Researcher: The target is a bacterial ECF-type RNA polymerase sigma factor: MMVNKKEQFIRTIDEHKKIIYKIVNSYCQNKEDRKDLEQEIIIQLWNSFDNYNSDYKYSTWMYRIALNVAISFYRKEKNGLLKMTFIMKNLFLK

The starting antibody Fv is: VH: EVQLQQSGPELVKPGASVKMSCKASGYTSRFYRMHWNKQSHGKSLEWIGYIVASYGNTGYNHKFKGKATLTVDKSSSTAYMDVRTLTSEDSAVYYCGRTRSGIIMYWGQGTTLTVSS VL: DVLMTQTPLSLPVSLGDQASISCRSSQTLSSLPWIHNLEWYLQKPGQSPKLLIYKVSNRASGVPDRFSGSGSGTDFTLKISRVEAEDLGVYYCFQHFLNTYTFGGGTKLEIK

Co-folded model of the target and the binder:
Amino acid sequence: MMVNKKEQFIRTIDEHKKIIYKIVNSYCQNKEDRKDLEQEIIIQLWNSFDNYNSDYKYSTWMYRIALNVAISFYRKEKNGLLKMTFIMKNLFLK
Amino acid sequence: EVQLQQSGPELVKPGASVKMSCKASGYTSRFYRMHWNKQSHGKSLEWIGYIVASYGNTGYNHKFKGKATLTVDKSSSTAYMDVRTLTSEDSAVYYCGRTRSGIIMYWGQGTTLTVSS
Amino acid sequence: DVLMTQTPLSLPVSLGDQASISCRSSQTLSSLPWIHNLEWYLQKPGQSPKLLIYKVSNRASGVPDRFSGSGSGTDFTLKISRVEAEDLGVYYCFQHFLNTYTFGGGTKLEIK
Repeated sequence: MMVNKKEQFIRTIDEHKKIIYKIVNSYCQNKEDRKDLEQEIIIQLWNSFDNYNSDYKYSTWMYRIALNVAISFYRKEKNGLLKMTFIMKNLFLK
Repeated sequence: EVQLQQSGPELVKPGASVKMSCKASGYTSRFYRMHWNKQSHGKSLEWIGYIVASYGNTGYNHKFKGKATLTVDKSSSTAYMDVRTLTSEDSAVYYCGRTRSGIIMYWGQGTTLTVSS
Repeated sequence: DVLMTQTPLSLPVSLGDQASISCRSSQTLSSLPWIHNLEWYLQKPGQSPKLLIYKVSNRASGVPDRFSGSGSGTDFTLKISRVEAEDLGVYYCFQHFLNTYTFGGGTKLEIK
């Protein structure tokens, strides 16, 4: 009852932050771009936090959003179609 | 070296809209935020919002939501801010600021907007 | 919304003095710097702002070591160990939490 939405969000991110690092490192080699991609993932997670469906684990929810942002990032880059195809193949072959 | 060149000064009447620009040149990172800030004469800096250049997502200060609209043209490396329904309270210098590693590192020279009858 | 209270509003000094500027947030910074962070900017007369300190305590490239930042939680401090003429201007703290950013009210550093 004492935990507010912002505190709950921060704790959830801190508990599962390795998911974000793993996805960012898989899709982005430039260290400065990684920092900006991480920040965008966090913002999109925050924007969707009120819509979190408790039928899913936080880790699943975070993975889905982080992946969608990372894929969208590669689609927006120069040569994004080629990079997107490579990323999608790696995701499906697992 | 990143340089940000903003559009020239604007003198406009109340009720009009203005669209100012901020063109980035030099080092080109594809994934950065362009922030916009307001400074009324003799007053403090005030954050308006940002746009993610590669992605188009925006974040706004609630005070400016509906007042300012941020857009980007990636082909020309130019960010735009449209300020609508101008009043004398909108008279200010407006700065663009580009991030590197999530931190505003590069600033434009400012665009002076004067709203006068 | 997050409020940033910056004190003092005006700080008259003699050259060579130590100067100290405080910034207090209405919201506690977290341990996750991409969620919550604090920067310091200097705006010299007639110029655009320039970055001095990022992530509370890291000096930007080219910033002299007489500038230092510190703080945690809600309270942050910028110190100048020996004020020089080129240090004059208005100092701003700048905090962000997620997609929301807030400037402090500014501190004008000026010669007595």

Where does it sit?

Modeller: Mostly on helices, with the heavy chain facing the target's acidic Glu32, Asp33, Asp36 and Glu40, and the light chain covering its hydrophobic Ile10, Ile13, Ile42 and Ile43. Both structures and binding effects are computed, so they may be mistaken. Numbering is sequential along each chain, and residues without a chain label are the target's.

Researcher: Light-chain Trp34 touches Ile13, Lys17, Ile20, Tyr21 and Ile42 and hydrogen-bonds to Glu38; light-chain Asn99 touches Ile43. If I introduce Trp34→Phe and Asn99→Ser there, does binding go down?

Modeller: No, predicted binding holds steady, so the start remains the running best. The phenylalanine keeps Ile13, Tyr21 and Ile42, and the serine keeps Ile43. Tryptophan's extra contacts seem dispensable.

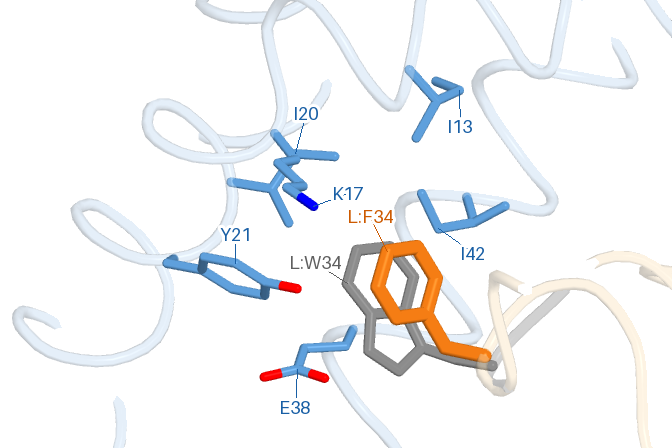
Light-chain Trp34→Phe near Tyr21 and Ile42, with the old side chain gray, the new orange and target residues blue. These views use one predicted model apiece and draw its polar contacts as dashes; the text counts only contacts that most of the models share.

Researcher: Next come light-chain Trp34→Leu and heavy-chain Phe31→Gly, whose ring lies against Asp36, Leu37, Glu40 and Phe73. My colleague expects poorer binding. Is that so?

Modeller: No, it is predicted to bind more strongly and becomes the running best. The leucine meets Tyr21, Glu38 and Ile42, and the glycine backbone hydrogen-bonds to Asp33. Less bulk may improve seating, though neither swap is isolated.

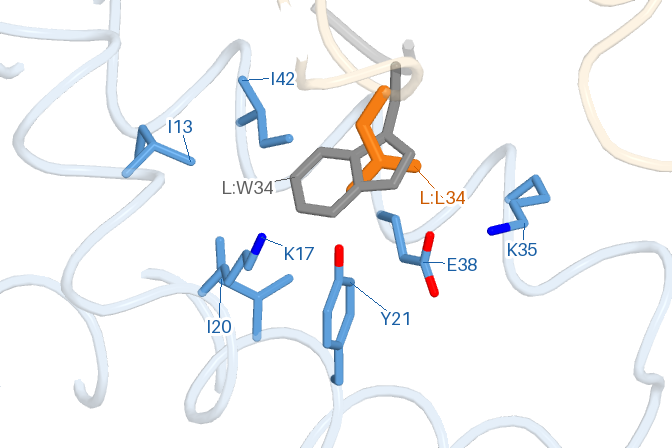
Light-chain Trp34→Leu beside Tyr21, Glu38 and Ile42.

Researcher: Heavy-chain Ser54 grazes Phe73, and light-chain Leu32 rests on Ile13 and Asp14. Is the heavy-chain Ser54→Thr, light-chain Leu32→Lys variant a poorer binder?

Modeller: Yes, it is predicted to be poorer. The threonine stays peripheral, while the lysine forms a salt bridge with Asp14 but leaves Ile13. Charge pairing may not repay that lost hydrophobic contact.

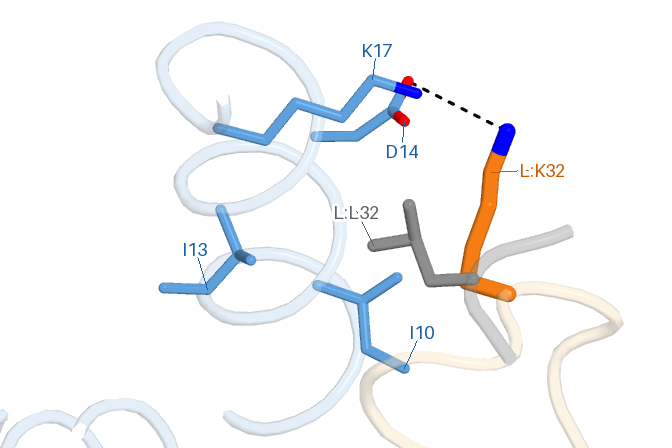
Light-chain Leu32→Lys near Ile13 and Asp14.

Researcher: Describe the effect of heavy-chain Arg30→Ile, Val52→Thr and Arg100→Glu with light-chain Leu32→Ile. The old residues respectively skim Asp33 and Glu77, touch Phe73, pair with Glu32, and touch Ile13 and Asp14.

Modeller: Predicted affinity falls sharply and the pose shifts. Heavy-chain Ile30 and Thr52 lack steady contacts, and light-chain Ile32 lands on Ile43 and Trp46. Heavy-chain Glu100 faces Glu32, making repulsion a plausible contributor.

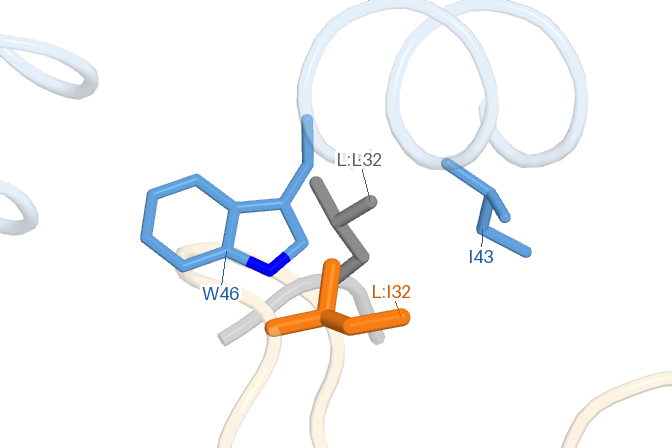
Light-chain Leu32→Ile near Ile43 and Trp46, with the old binder laid onto the new pose.

Researcher: Heavy-chain Gly31 bonds to Asp33, heavy-chain Arg33 to Asp36, Gln39 and Glu40. Heavy-chain Tyr55 covers Glu40, Ser72 and Phe73; light-chain Ile35 covers Ile10, Ile13 and Ile42. Does binding drop with heavy-chain Gly31→Ile, Arg33→Ala and Tyr55→Thr plus light-chain Ile35→Val?

Modeller: No, it is predicted to hold, leaving the running best unchanged. The smaller residues shed contacts, but the new isoleucine reaches Asp33, Asp36, Leu37 and Phe73, perhaps compensating.

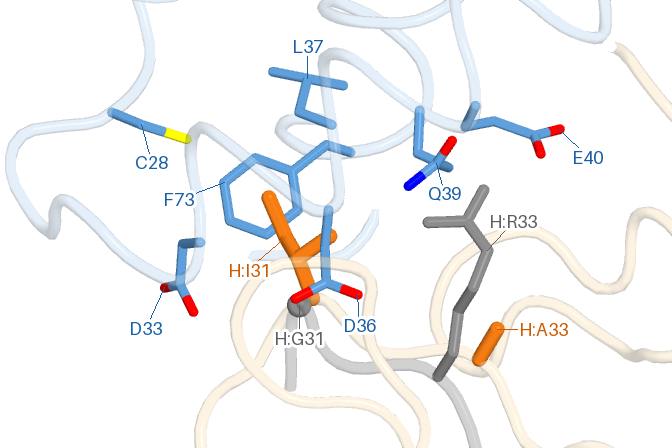
Heavy-chain Gly31→Ile and Arg33→Ala near Asp36, Leu37, Glu40 and Phe73.

Researcher: Heavy-chain Val52 and Ser54 lie by Phe73, the heavy-chain Gly102 backbone bonds to Asp36, and light-chain Tyr101 bonds to Gln39. My colleague distrusts heavy-chain Val52→Leu, Ser54→Glu and Gly102→Glu with light-chain Tyr101→Asn. Is binding weaker?

Modeller: Yes, far weaker in the prediction. The leucine moves to Glu40, and heavy-chain Glu54 and light-chain Asn101 lack steady contacts. Heavy-chain Glu102 keeps the backbone bond and touches Gln39, but added negative charge probably suits this acidic face badly.

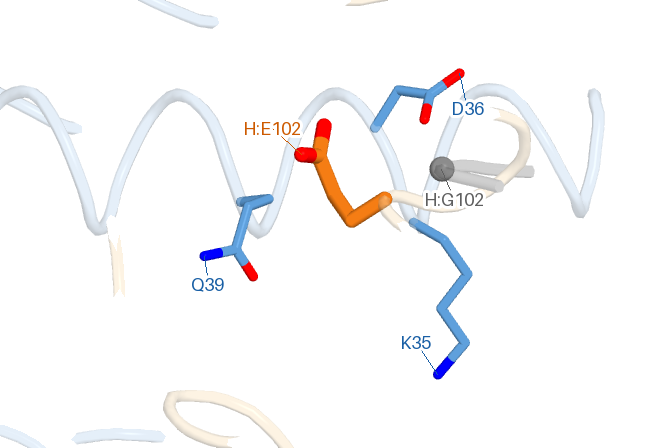
Heavy-chain Gly102→Glu beside Lys35, Asp36 and Gln39.

Researcher: Is heavy-chain Gly102→Ala alone, at that same backbone bond to Asp36, a poorer binder?

Modeller: No, it is a better predicted binder, and is carried forward. The bond survives, and alanine adds contact with Lys35 and Asp36. Its methyl probably fills a small gap and may steady the loop.

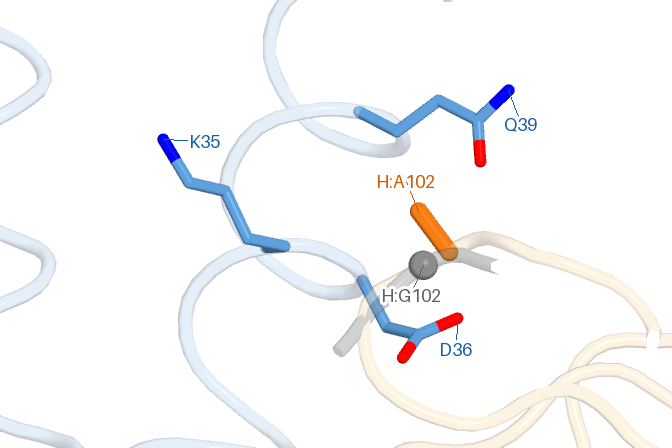
Heavy-chain Gly102→Ala beside Lys35 and Asp36.

Researcher: Describe the effect of heavy-chain Gly31→Ala and Thr99→Ser with light-chain His96→Tyr and Phe97→Val. The first three originals hydrogen-bond to Asp33, Asp36 and Gln39 respectively; the phenylalanine touches Lys6 and Ile10.

Modeller: Predicted affinity falls. The alanine reaches Asp36, Leu37 and Phe73, and the tyrosine rests on Gln39. However, all three hydrogen bonds go and the valine finds no steady partner, which together may explain it.

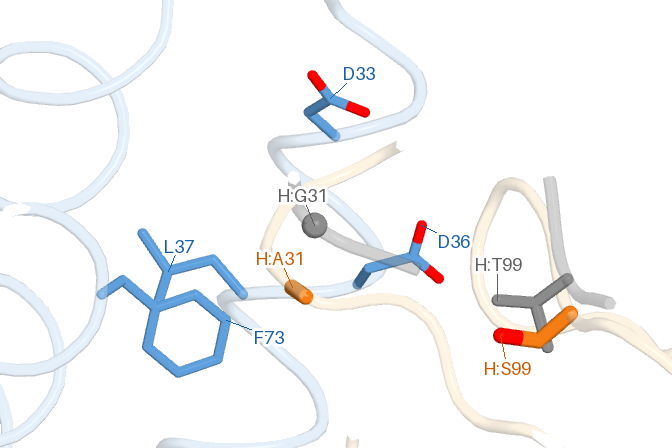
Heavy-chain Gly31→Ala and Thr99→Ser near Asp33, Asp36 and Phe73.

Researcher: Heavy-chain Tyr50 only brushes Glu40 and Ile43. If I swap it, Tyr50→Phe, does binding go down?

Modeller: Yes, predicted binding drops steeply. The phenylalanine has no steady contact, heavy-chain Arg33 loses its Gln39 bond, and heavy-chain Val52 leaves Phe73. The hydroxyl may organize its neighbours; its direct contacts cannot explain so large a loss.

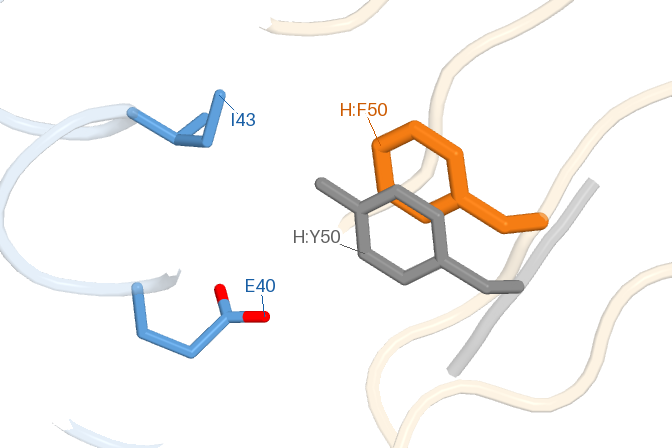
Heavy-chain Tyr50→Phe near Glu40 and Ile43.

Researcher: Heavy-chain Ser29, Tyr55 and Ser101 hydrogen-bond to Asp33, Glu40, and Glu32 and Asp36, respectively; light-chain Asn99 touches Ile43. My colleague thinks heavy-chain Ser29→Lys, Tyr55→Val and Ser101→Asn with light-chain Asn99→Met bind more poorly. True?

Modeller: The prediction agrees with your colleague. All those hydrogen bonds disappear. The valine retains Ser72 and Phe73 and the methionine adds Trp46, apparently too little in return.

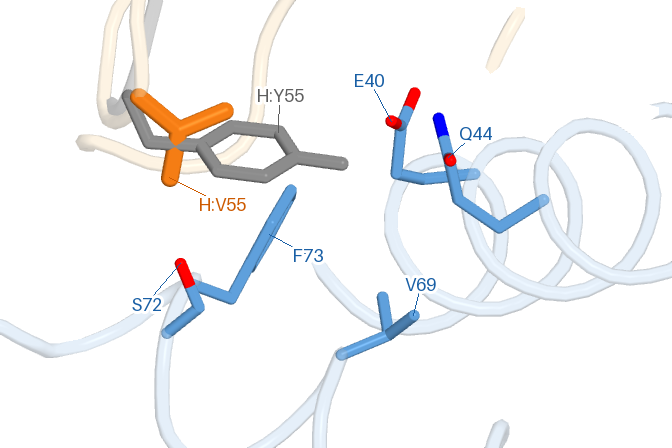
Heavy-chain Tyr55→Val near Glu40, Ser72 and Phe73.

Researcher: Heavy-chain Gly31 bonds to Asp33, while heavy-chain Tyr32 skims Asp33 and Asp36. Is their Gly31→Val, Tyr32→Arg variant a poorer binder?

Modeller: No, it is predicted to be better, and becomes the running best. The valine nestles against Asp33, Asp36, Leu37 and Phe73, and the arginine forms salt bridges with Glu32 and Asp33. Packing and complementary charge could both contribute.

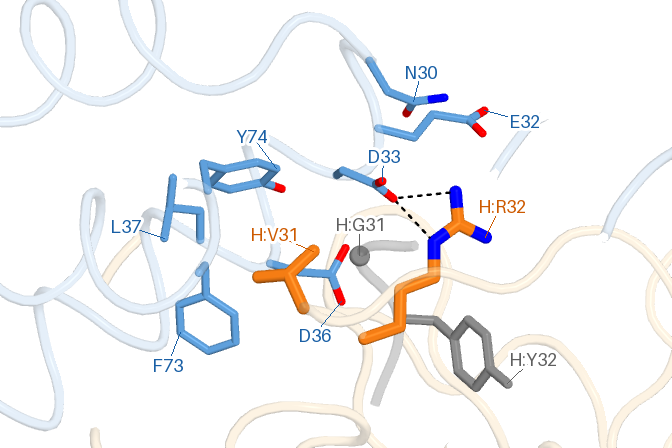
Heavy-chain Gly31→Val and Tyr32→Arg near Glu32, Asp33 and Phe73.

Researcher: Describe the effect of heavy-chain Tyr55→Asn, now touching Ser72 and Phe73, with light-chain Asn99→Ser, on Ile43.

Modeller: Predicted affinity is level, so neither is kept. The new asparagine still meets Phe73 and the serine Ile43, suggesting the ring is unnecessary.

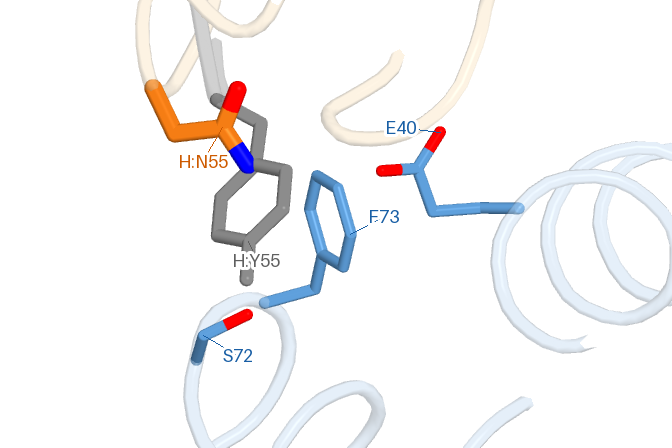
Heavy-chain Tyr55→Asn near Ser72 and Phe73.

Researcher: Heavy-chain Thr99 hydrogen-bonds to Asp36, and heavy-chain Arg100 pairs with Glu32. If I introduce Thr99→Tyr and Arg100→Leu there, does binding go down?

Modeller: Yes, predicted binding plunges. The tyrosine merely grazes Asp36 and Gln39, and the leucine touches Glu32 without pairing. Heavy-chain Arg32 also loses Glu32, so the acidic patch is probably left short of partners.

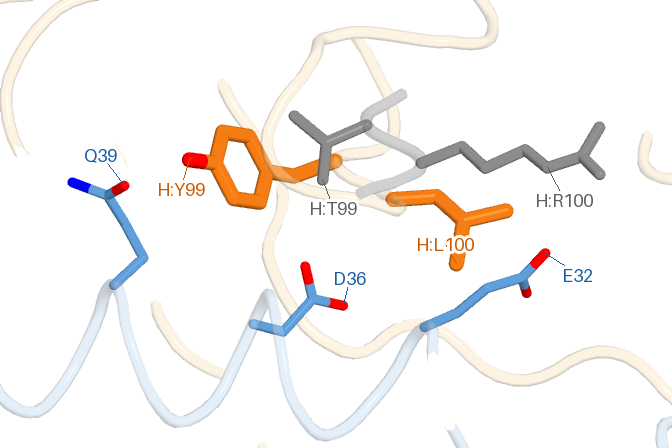
Heavy-chain Arg100→Leu and Thr99→Tyr near Glu32 and Asp36.

Researcher: Heavy-chain Arg33 and light-chain His96 and Tyr101 all hydrogen-bond to Gln39. The arginine also pairs with Glu40, and heavy-chain Tyr55 touches Ser72 and Phe73. My colleague expects weaker binding from heavy-chain Arg33→Ala and Tyr55→Asn with light-chain His96→Phe and Tyr101→Phe. Is it weaker?

Modeller: No, predicted binding strengthens, giving a new running best. Both phenylalanines lie against Gln39 and Ile43, the asparagine hydrogen-bonds to Ser72, and heavy-chain Tyr50 now bonds to Glu40 while the alanine makes little contact. Nonpolar cover may suit Gln39 and Ile43, though no swap earns sole credit.

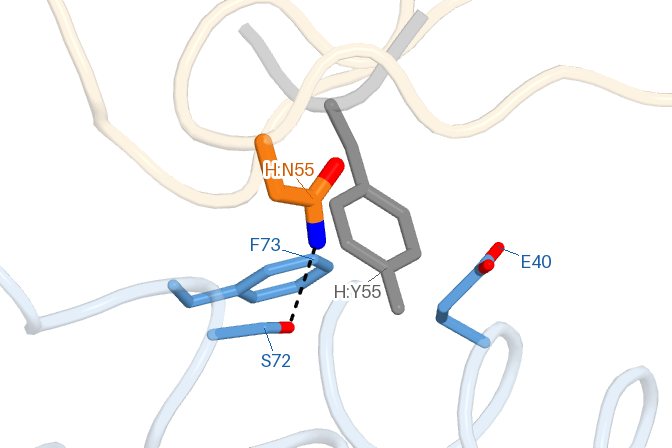
Heavy-chain Tyr55→Asn near Glu40, Ser72 and Phe73.

Researcher: Heavy-chain Val52 touches Phe73 and heavy-chain Asn57 bonds to Glu40. Light-chain Ile35 touches Ile10 and Ile42; light-chain Leu98 touches Lys6, Phe9 and Trp46. Is heavy-chain Val52→Gly and Asn57→Pro with light-chain Ile35→Val and Leu98→Pro a poorer binder?

Modeller: Yes, much poorer, as modelled. The glycine loses Phe73, heavy-chain Pro57 touches Glu40 without bonding, and light-chain Pro98 loses Lys6, while the new valine keeps both partners. Glycine and proline may also disturb the loops.

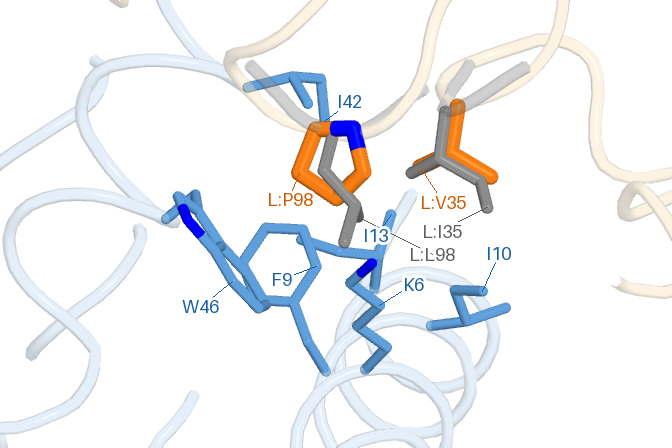
Light-chain Leu98→Pro and Ile35→Val near Phe9, Ile10, Ile42 and Trp46.

Researcher: Describe the effect of heavy-chain Ala102→Asn, against Lys35, Asp36 and Gln39, with light-chain Leu34→Ile, against Ile13, Tyr21, Glu38 and Ile42.

Modeller: Predicted affinity holds, and the running best stays. The asparagine preserves alanine's contacts, and the isoleucine trades Ile13 for Ile20, apparently an even exchange.

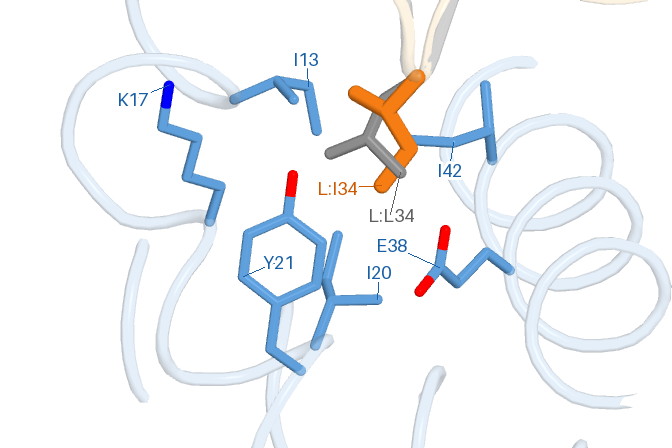
Light-chain Leu34→Ile near Ile13, Ile20, Tyr21 and Ile42.

Researcher: If I introduce heavy-chain Ala102→Ser alone, against those same three residues, does binding go down?

Modeller: No, predicted binding is comparable, so alanine stays. Serine keeps Lys35, Gln39 and the backbone bond to Asp36; its hydroxyl seems to add nothing.

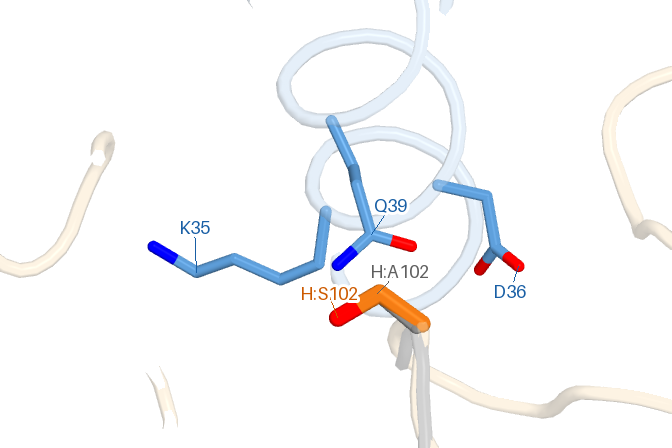
Heavy-chain Ala102→Ser beside Lys35, Asp36 and Gln39.

Researcher: Which design is best overall?

Modeller: The one carrying heavy-chain Val31, Arg32, Ala33, Asn55 and Ala102 with light-chain Leu34, Phe96 and Phe101. It has a confidently modelled interface and is predicted to bind far better than the start: VH: EVQLQQSGPELVKPGASVKMSCKASGYTSRVRAMHWNKQSHGKSLEWIGYIVASNGNTGYNHKFKGKATLTVDKSSSTAYMDVRTLTSEDSAVYYCGRTRSAIIMYWGQGTTLTVSS VL: DVLMTQTPLSLPVSLGDQASISCRSSQTLSSLPLIHNLEWYLQKPGQSPKLLIYKVSNRASGVPDRFSGSGSGTDFTLKISRVEAEDLGVYYCFQFFLNTFTFGGGTKLEIK

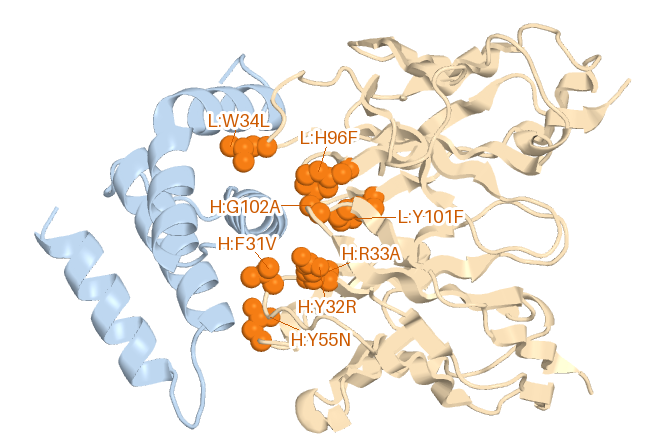
The final complex, with the target pale blue, the binder pale orange and side chains that differ from the start as orange spheres.

Researcher: What does this target want from a binder?

Modeller: On the acidic face, the predictions favor heavy-chain Arg32 and Arg100 at Glu32 and Asp33, with hydrogen bonds from heavy-chain Ser29, Thr99, Ser101, Tyr50 and Asn57. They favor a compact, uncharged side chain at heavy-chain 102, and heavy-chain Val31 and Val52 against Phe73.

Across the hydrophobic face, they favor aliphatic residues at light-chain 32, 34, 35 and 98, light-chain Phe97 on Ile10, and light-chain Phe96 and Phe101 over Gln39 and Ile43.

They argue against removing the heavy-chain Tyr50 hydroxyl. Less certainly, because those swaps come in groups, they argue against acids near the acidic face, lysine at light-chain 32 and new prolines in the contact loops.